User: The target is a DUF4258 domain-containing protein from Pseudomonadota: MIDPVPMRMNEATALKVLREIAQDSAQVIFTHHDRKRMRQRKVSPVQVLTCLQRGIVSEPVALDMHGNWKLTVTHRVAGKDLDVAVAIDVPKRAIVITVF
The starting antibody Fv is: VH: QVQLVQSGAEVKKPGSSVKVSCKASGGNIKDLVVSWVRQAPGQGLEWMGWILPYFDVANYAQKFQGRVIITADESSNTAYMELNSLKSEDTAVYYCAKPSEDGSGLGGLVASKGGIIWGQGTMVTVSS VL: DIVLTQTPLSLPVSLGDQASISCRSSQSLVTSDGYTFLHWYLQKPGQSPKLLIYKVSNRASGVPDRFSGSGSGTDFTLKISRVEAEDLGVYFCSQVNSNVYVTFGAGTKLELK

Predicted complex (target, then binder):
């Protein structure tokens, strides 16, 4: 339970890219589904952005069906762990998949 | 439609270096993911690495780590592959390639219905 | 690294024959999300490789329906139902993996008897 996923070369690269994208909130895209889940879990867009900017990879980096990097990033916000699943859409967009 | 046009053939001596260029047209190099693949005469294809020019991030196959440098230059709209300490077994055709559709293929050569766009290849011959 | 083993290395055929080419992976190619980035290319002499099949079984644009791909896990097959002269050349399988970027099979030469 305290054995974090080892950082891999693709993880370091994907996280660097994600953090650079997340500096511009206009580049982080929330879907209709994301907004619904954020309301249910009482999570604000600012908290999601903070997680993308400051969090660590919590699951191995994968390729989605389109070949985009898919990450799950975790960060502690307001006394709870916030996990954000996100896809990187080259060259400079991040599409939030879900929040949990 | 992006096209990739590579530099011409080169003859090199062992121990020297070669730098192959891959010029993009019909699109901006910063919007692309560019992979490099080589093929020795009569042999199969060998992936060397890739670059994400927007972020100036490159990754290399372990076999080439330390000998290959992949870069891109926005002002010339060109990606480069430099291979150092050349040996006779580095004699090959060197290709640059990208997925045909923008916004996909961050894993390198992830193909889609539109396929992969290849440069025409650059023959590099290493001989004494 | 993931190794792809193609068989046969040379496949002599007559025009109109069915051809079958195997690609076997040293480990499962199924990602955690259930996708498999196993592709097939044809390379003709003096040309760059051309994509035929992506993600195991999907034909690329402009590829005739006589080409089909199948398989799962570690075993994959490319079939040509009726070989035409334009199909001659070397066929490669490839895989893309987020931790091991890209590897290729050694190739299968489809040639006339």
């Amino acid at each position: 339970m305290i054995d974090p996923v080892p950082m891999r070369m693709n993880e370091a690269t994907a996280l660097k890219v994600l953090r650079e994208i997340a500096q511009d909130s206009a580049q982080v895209i929330f879907t209709h589904h994301d907004r619904k889940r954020m309301r249910q879990r009482k999570v604000s867009p600012v908290q999601v952005l903070t997680c993308l900017q400051r969090g660590i990879v919590s699951e191995p980096v994968a390729l989605d069906m389109h070949g985009n990097w898919k990450l799950t990033v975790t960060h502690r916000v307001a006394g709870k762990d916030l996990d954000v699943a996100v896809a990187i859409d080259v060259p400079k967009r991040a599409i939030v998949i879900t929040v949990f | 439609q992006v096209q990739l046009v590579q530099s011409g053939a080169e003859v090199k001596k062992p121990g020297s270096s070669v730098k192959v260029s891959c010029k993009a047209s019909g699109g901006n190099i910063k919007d692309l993911v560019v992979s490099w693949v080589r093929q020795a005469p009569g042999q199969g294809l060998e992936w060397m690495g890739w670059i994400l020019p927007y972020f100036d991030v490159a990754n290399y196959a372990q076999k080439f780590q330390g000998r290959v440098i992949i870069t891109a230059d926005e002002s010339s709209n060109t990606a480069y592959m430099e291979l150092n300490s050349l040996k006779s077994e580095d004699t090959a055709v060197y290709y640059c390639a990208k997925p045909s559709e923008d916004g996909s293929g961050l894993g390198g050569l992830v193909a889609s219905k539109g396929g992969i766009i290849w440069g025409q290849g650059t023959m590099v011959t290493v001989s004494s | 690294d993931i190794v792809l083993t193609q068989t046969p290395l040379s496949l002599p055929v007559s025009l109109g024959d069915q051809a079958s080419i195997s690609c076997r992976s040293s480990q499962s190619l199924v990602t955690s999300d259930g996708y498999t980035f196993l592709h097939w290319y044809l390379q003709k002499p003096g040309q760059s490789p051309k994509l035929l099949i992506y993600k195991v079984s999907n034909r690329a644009s402009g590829v005739p329906d006589r080409f089909s791909g199948s398989g799962s896990g570690t075993d994959f097959t490319l079939k040509i139902s009726r070989v035409e002269a334009e199909d001659l050349g070397v066929y490669f399988c490839s895989q893309v993996n987020s931790n091991v970027y890209v590897t290729f099979g050694a190739g299968t030469k489809l040639e006339l008897k």
Where do they meet?

Advisor: Along the target's helix from Asn10 to Ile21 and its strands and loops at Val61 to Lys70 and Val90 to Lys92. Binder residues carry H: or L: and are numbered sequentially along each chain; target residues have no prefix. All structures and changes in binding here are predictions, not measurements.

User: L:Asp33 forms a salt bridge with Lys70, while L:Ser98 hydrogen-bonds to Asn10 and the Val61 backbone and touches Ala62. What would you anticipate from L:D33W with L:S98W?

Advisor: A predicted decline, with no reliable pose to inspect. Tryptophan cannot keep the salt bridge and may be too bulky at L:98. The starting design remains the baseline.

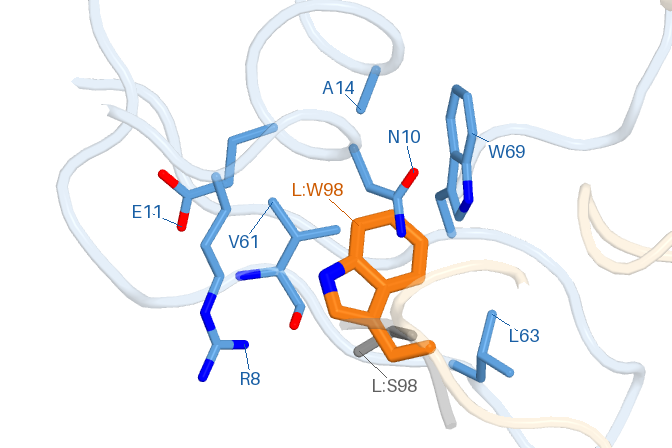
L:S98W near Asn10, Val61 and Leu63, with the old side chain gray, the new one orange and target residues blue. In every panel, a dashed line is a polar contact in that particular model; only those that persist from model to model count as bonds in the text.

User: H:Leu52 rests against Val90, and H:Gly107 grazes Leu63 and Gly67. What is your verdict on H:L52G with H:G107F?

Advisor: Strongly unfavourable; predicted binding falls sharply, and the mutant cannot be placed with confidence. Glycine gives up a hydrophobic contact and phenylalanine may crowd CDR-H3, so either could be responsible.

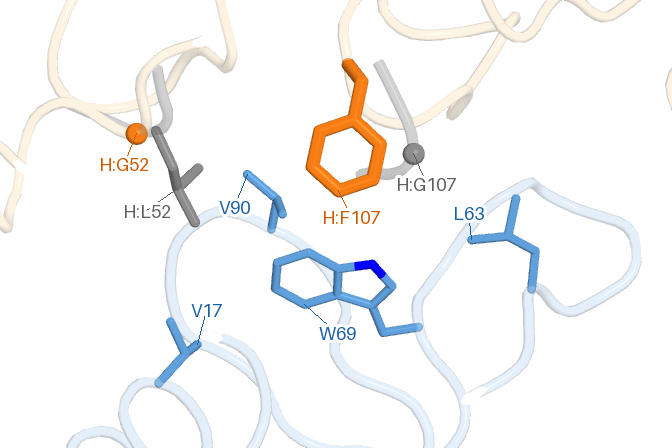
H:G107F and H:L52G overlaid on the baseline pose, near Leu63, Trp69 and Val90.

User: H:Leu106 touches Trp69, Ile88 and Val90 and shares a backbone hydrogen bond with Gly67. Would H:L106G make binding worse or better, combined with L:S98A at the serine beside Asn10, Val61 and Ala62?

Advisor: Better, as modelled, and this becomes the baseline. H:Gly106 loses the hydrophobic contacts but keeps the backbone bond. L:Ala98 loses the bond to Val61, keeps its backbone bond to Asn10, and lies against Ala62 and Leu63. That nonpolar patch may suit a methyl better than a hydroxyl, though the credit cannot be divided.

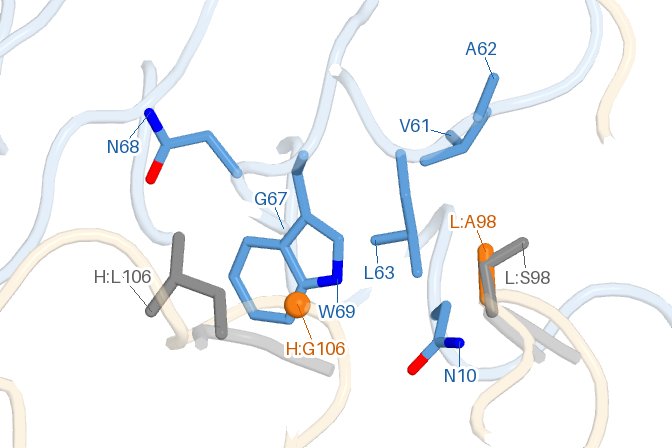
L:S98A and H:L106G with Asn10, Ala62, Leu63, Gly67 and Trp69.

User: L:Asn97 only brushes Leu63, and L:Ala98 has the contacts just described. Does L:N97D with L:A98S weaken or strengthen binding?

Advisor: It weakens predicted binding. The restored serine lacks the Asn10 bond and only skims Val61 and Ala62, which fits a preference for alanine. L:Asp97 also puts a charge near Leu63 without gaining a partner.

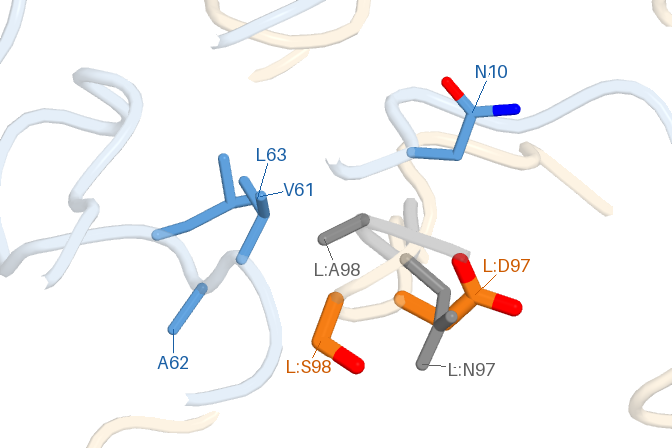
L:A98S and L:N97D beside Asn10, Val61, Ala62 and Leu63.

User: H:Val57 leans on helical Thr13 and Lys16, and L:Asn99 lightly touches Arg8, Asn10 and Val61. What do you expect from H:V57P with L:N99D?

Advisor: A large predicted decline, and no trustworthy pose. Proline might distort CDR-H2 where it meets the helix, but the new charge could contribute too.

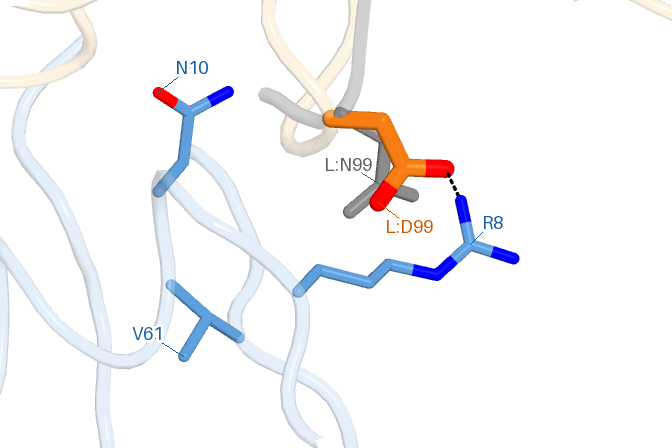
L:N99D near Arg8, Asn10 and Val61.

User: L:Thr31 has no consistent target contact, while L:Tyr101 touches and hydrogen-bonds to Asn10. How would you judge L:T31N with L:Y101P?

Advisor: Favourable; predicted binding rises, and both replacements join the baseline. L:Asn31 hydrogen-bonds to the Leu63 backbone. L:Pro101 and framework H:Trp47 now touch Met9, and H:Asn59 bonds to Asn10 and the Met9 backbone. Contacts from H:Val33 to Val90 and H:Phe55 to Lys92 are lost. Removing the large tyrosine may let the Met9 loop settle between the chains.

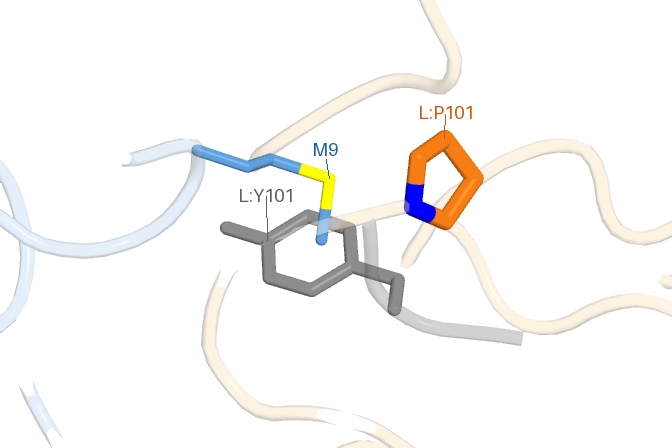
L:Y101P beside Met9, with the earlier binder overlaid on the new pose.

User: L:Val96 grazes Leu63. L:Asn99 now touches Arg8 and hydrogen-bonds to the backbones of Met9 and Val61. Would L:V96F with L:N99G be worse or better?

Advisor: Worse, by prediction. L:Phe96 sits more firmly against Leu63, and the Val90 and Lys92 contacts return, but L:Gly99 makes neither hydrogen bond. Met9 loses H:Trp47 and L:Pro101, and the L:Ala98 bond to Asn10 goes. Asparagine probably helps hold this loop in place.

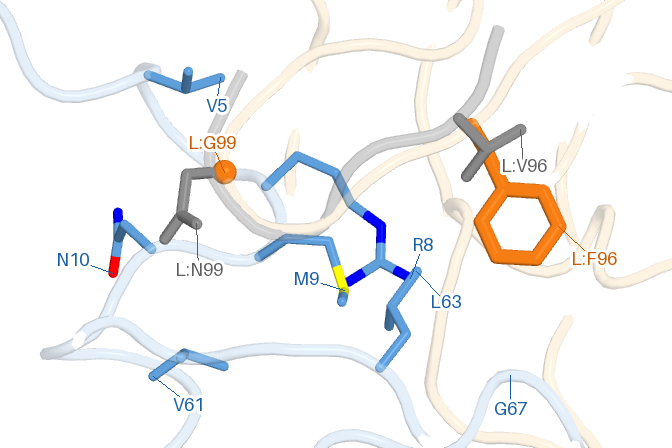
L:N99G and L:V96F with Arg8, Met9, Asn10, Val61 and Leu63.

User: L:Tyr35 lies against Asp64 and Met65. Does L:Y35R strengthen or weaken binding when paired with L:N99D, at that same asparagine?

Advisor: It is predicted to weaken it. L:Arg35 touches the same residues but forms no salt bridge with Asp64. L:Asp99 gains one with Arg8, plus bonds to the backbone from Met9 to Glu11, yet loses the Val61 bond and sits near Glu11's negative charge. Repulsion may offset the gains, and H:Asn59 also loses its bond to Met9.

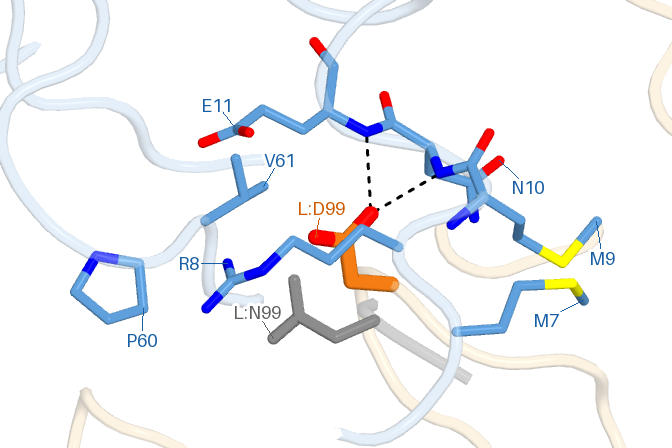
L:N99D among Arg8, Met9, Asn10, Glu11 and Val61.

User: With L:Asn99 linking Met9 and Val61, and L:Pro101 against Met9, what would you anticipate from L:N99Y with L:P101Q?

Advisor: A decline in computed binding. L:Tyr99 hydrogen-bonds to Arg8 and touches Asn10 and Glu11, but loses the Met9 and Val61 bonds. L:Gln101 finds no stable partner, and H:Trp47 and H:Asn59 let go of Met9. New contacts at Gly67 and Trp69 apparently fail to compensate.

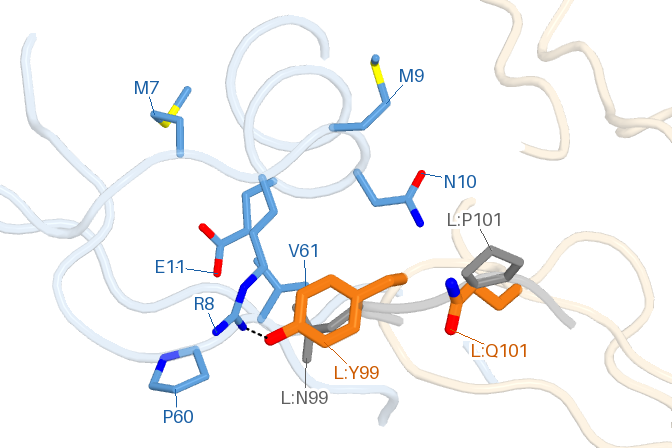
L:N99Y and L:P101Q near Arg8, Met9, Asn10 and Glu11.

User: H:Gly106 hydrogen-bonds through its backbone to Gly67 and Trp69, and L:Val100 skims Met7 and Met9. What is the verdict on H:G106I with L:V100W?

Advisor: Neutral; predicted binding is about flat, so the baseline stands. H:Ile106 keeps the Trp69 bond and rests against Trp69 and Val90, but loses the Gly67 bond. L:Trp100 reaches Pro6 and Met7, and L:Asn99 gains a backbone bond with Arg8. Gains and losses may cancel.

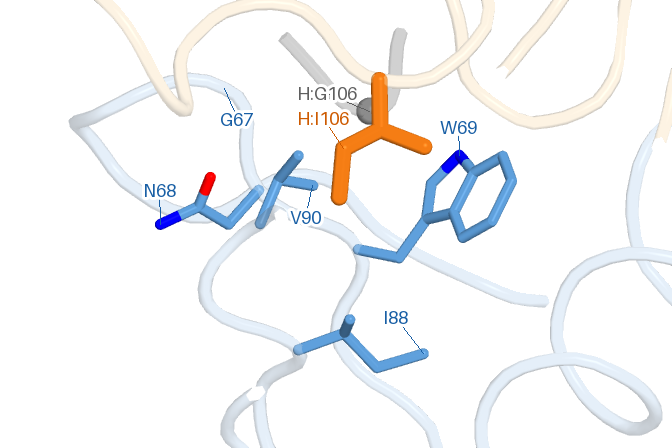
H:G106I beside Gly67, Trp69, Ile88 and Val90.

User: H:Asn59 hydrogen-bonds to Asn10, Thr13 and the Met9 backbone, and L:Pro101 touches Met9. Would H:N59V with L:P101H be better or worse?

Advisor: Worse, as modelled. Valine's side chain cannot hydrogen-bond and merely brushes Asn10 and Thr13, while histidine makes no lasting contact. H:Trp47 loses Met9, and L:Asn99 loses its bonds to Met9 and Val61, suggesting that these contacts support one another.

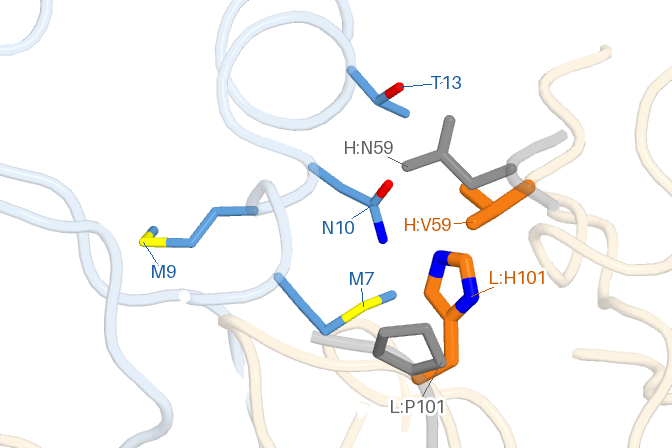
H:N59V and L:P101H near Met9, Asn10 and Thr13.

User: H:Ser104 grazes His66 and Asn68, and L:Asp33 pairs with Lys70. Does H:S104T with L:D33E weaken or strengthen binding?

Advisor: It strengthens predicted binding, and both replacements carry forward. L:Glu33 keeps the salt bridge, and H:Thr104 adds only faint contacts with Gly67 and Val90. The longer acid may reach Lys70 more comfortably, but the contacts do not really explain the gain.

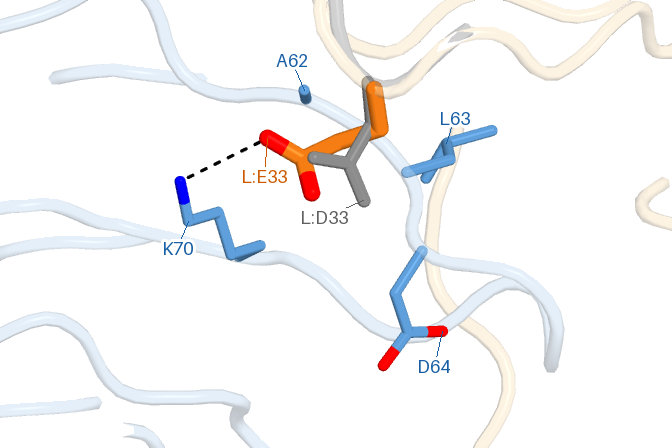
L:D33E with Lys70, Ala62, Leu63 and Asp64.

User: H:Val110 sits against Gly67, and L:Tyr35 against Asp64 and Met65. What would you expect from H:V110T with L:Y35R?

Advisor: A predicted decline. H:Thr110 still touches Gly67, while L:Arg35 keeps only Met65. Both mutants containing this arginine fare worse, hinting that a flat ring suits the loop better, though neither tests it alone.

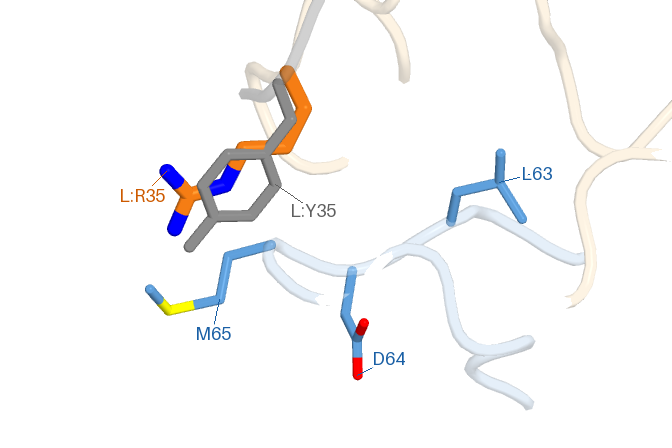
L:Y35R beside Leu63, Asp64 and Met65.

User: H:Val110 still meets Gly67, and L:Glu33 pairs with Lys70. What verdict would you give H:V110Q with L:E33Y?

Advisor: Unfavourable; predicted binding goes down. H:Gln110 keeps the Gly67 contact, and H:Thr104 gains hydrogen bonds to Asn68 and Trp69. L:Tyr33 lies against Ala62 and Lys70 but cannot form the salt bridge. That loss is a plausible cause, as it is with tryptophan here, although glutamine may share the blame.

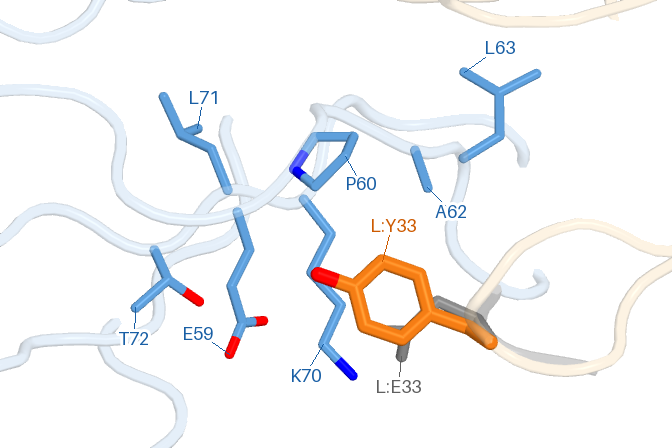
L:E33Y near Ala62, Leu63 and Lys70.

User: Which design is best overall?

Advisor: The one carrying H:S104T, H:L106G, L:T31N, L:D33E, L:S98A and L:Y101P. It is predicted to bind far better than the start, with moderate confidence in its interface.
Its sequence is: VH: QVQLVQSGAEVKKPGSSVKVSCKASGGNIKDLVVSWVRQAPGQGLEWMGWILPYFDVANYAQKFQGRVIITADESSNTAYMELNSLKSEDTAVYYCAKPSEDGTGGGGLVASKGGIIWGQGTMVTVSS VL: DIVLTQTPLSLPVSLGDQASISCRSSQSLVNSEGYTFLHWYLQKPGQSPKLLIYKVSNRASGVPDRFSGSGSGTDFTLKISRVEAEDLGVYFCSQVNANVPVTFGAGTKLELK

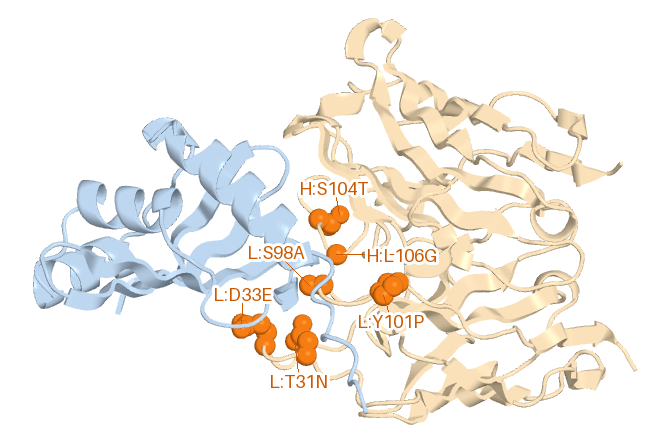
The final complex, with the target pale blue, the binder pale orange and side chains that differ from the start as orange spheres.

User: So what does this target want from a binder?

Advisor: Since replacements come in pairs, each preference is an inference. Around Met9 and Asn10, the predictions favour compact nonpolar L:Pro101 and H:Trp47 against the methionine, with asparagines at H:59 and L:99 supplying hydrogen bonds. Along Val61 to Met65, they favour small L:Ala98, the rings of L:Tyr35 and L:Phe37, and bonds to the target backbone from L:Asn31 and L:Lys55. Lys70 appears to want an acid at L:33, with glutamate in the best design.

The heavy chain supplies hydrophobic cover: H:Phe55 and H:Val57 on the helix, H:Trp50 on Trp69, H:Tyr54 on Pro91 and Lys92, and H:Val110 on Gly67. A large side chain at H:106 seems dispensable.

The predictions argue against aromatics at L:33, arginine at L:35, polar replacements at H:110 and anything that loosens the hold on Met9. The steepest predicted losses come from mutants that put glycine at H:52 or proline at H:57, so those CDR-H2 positions are best left alone.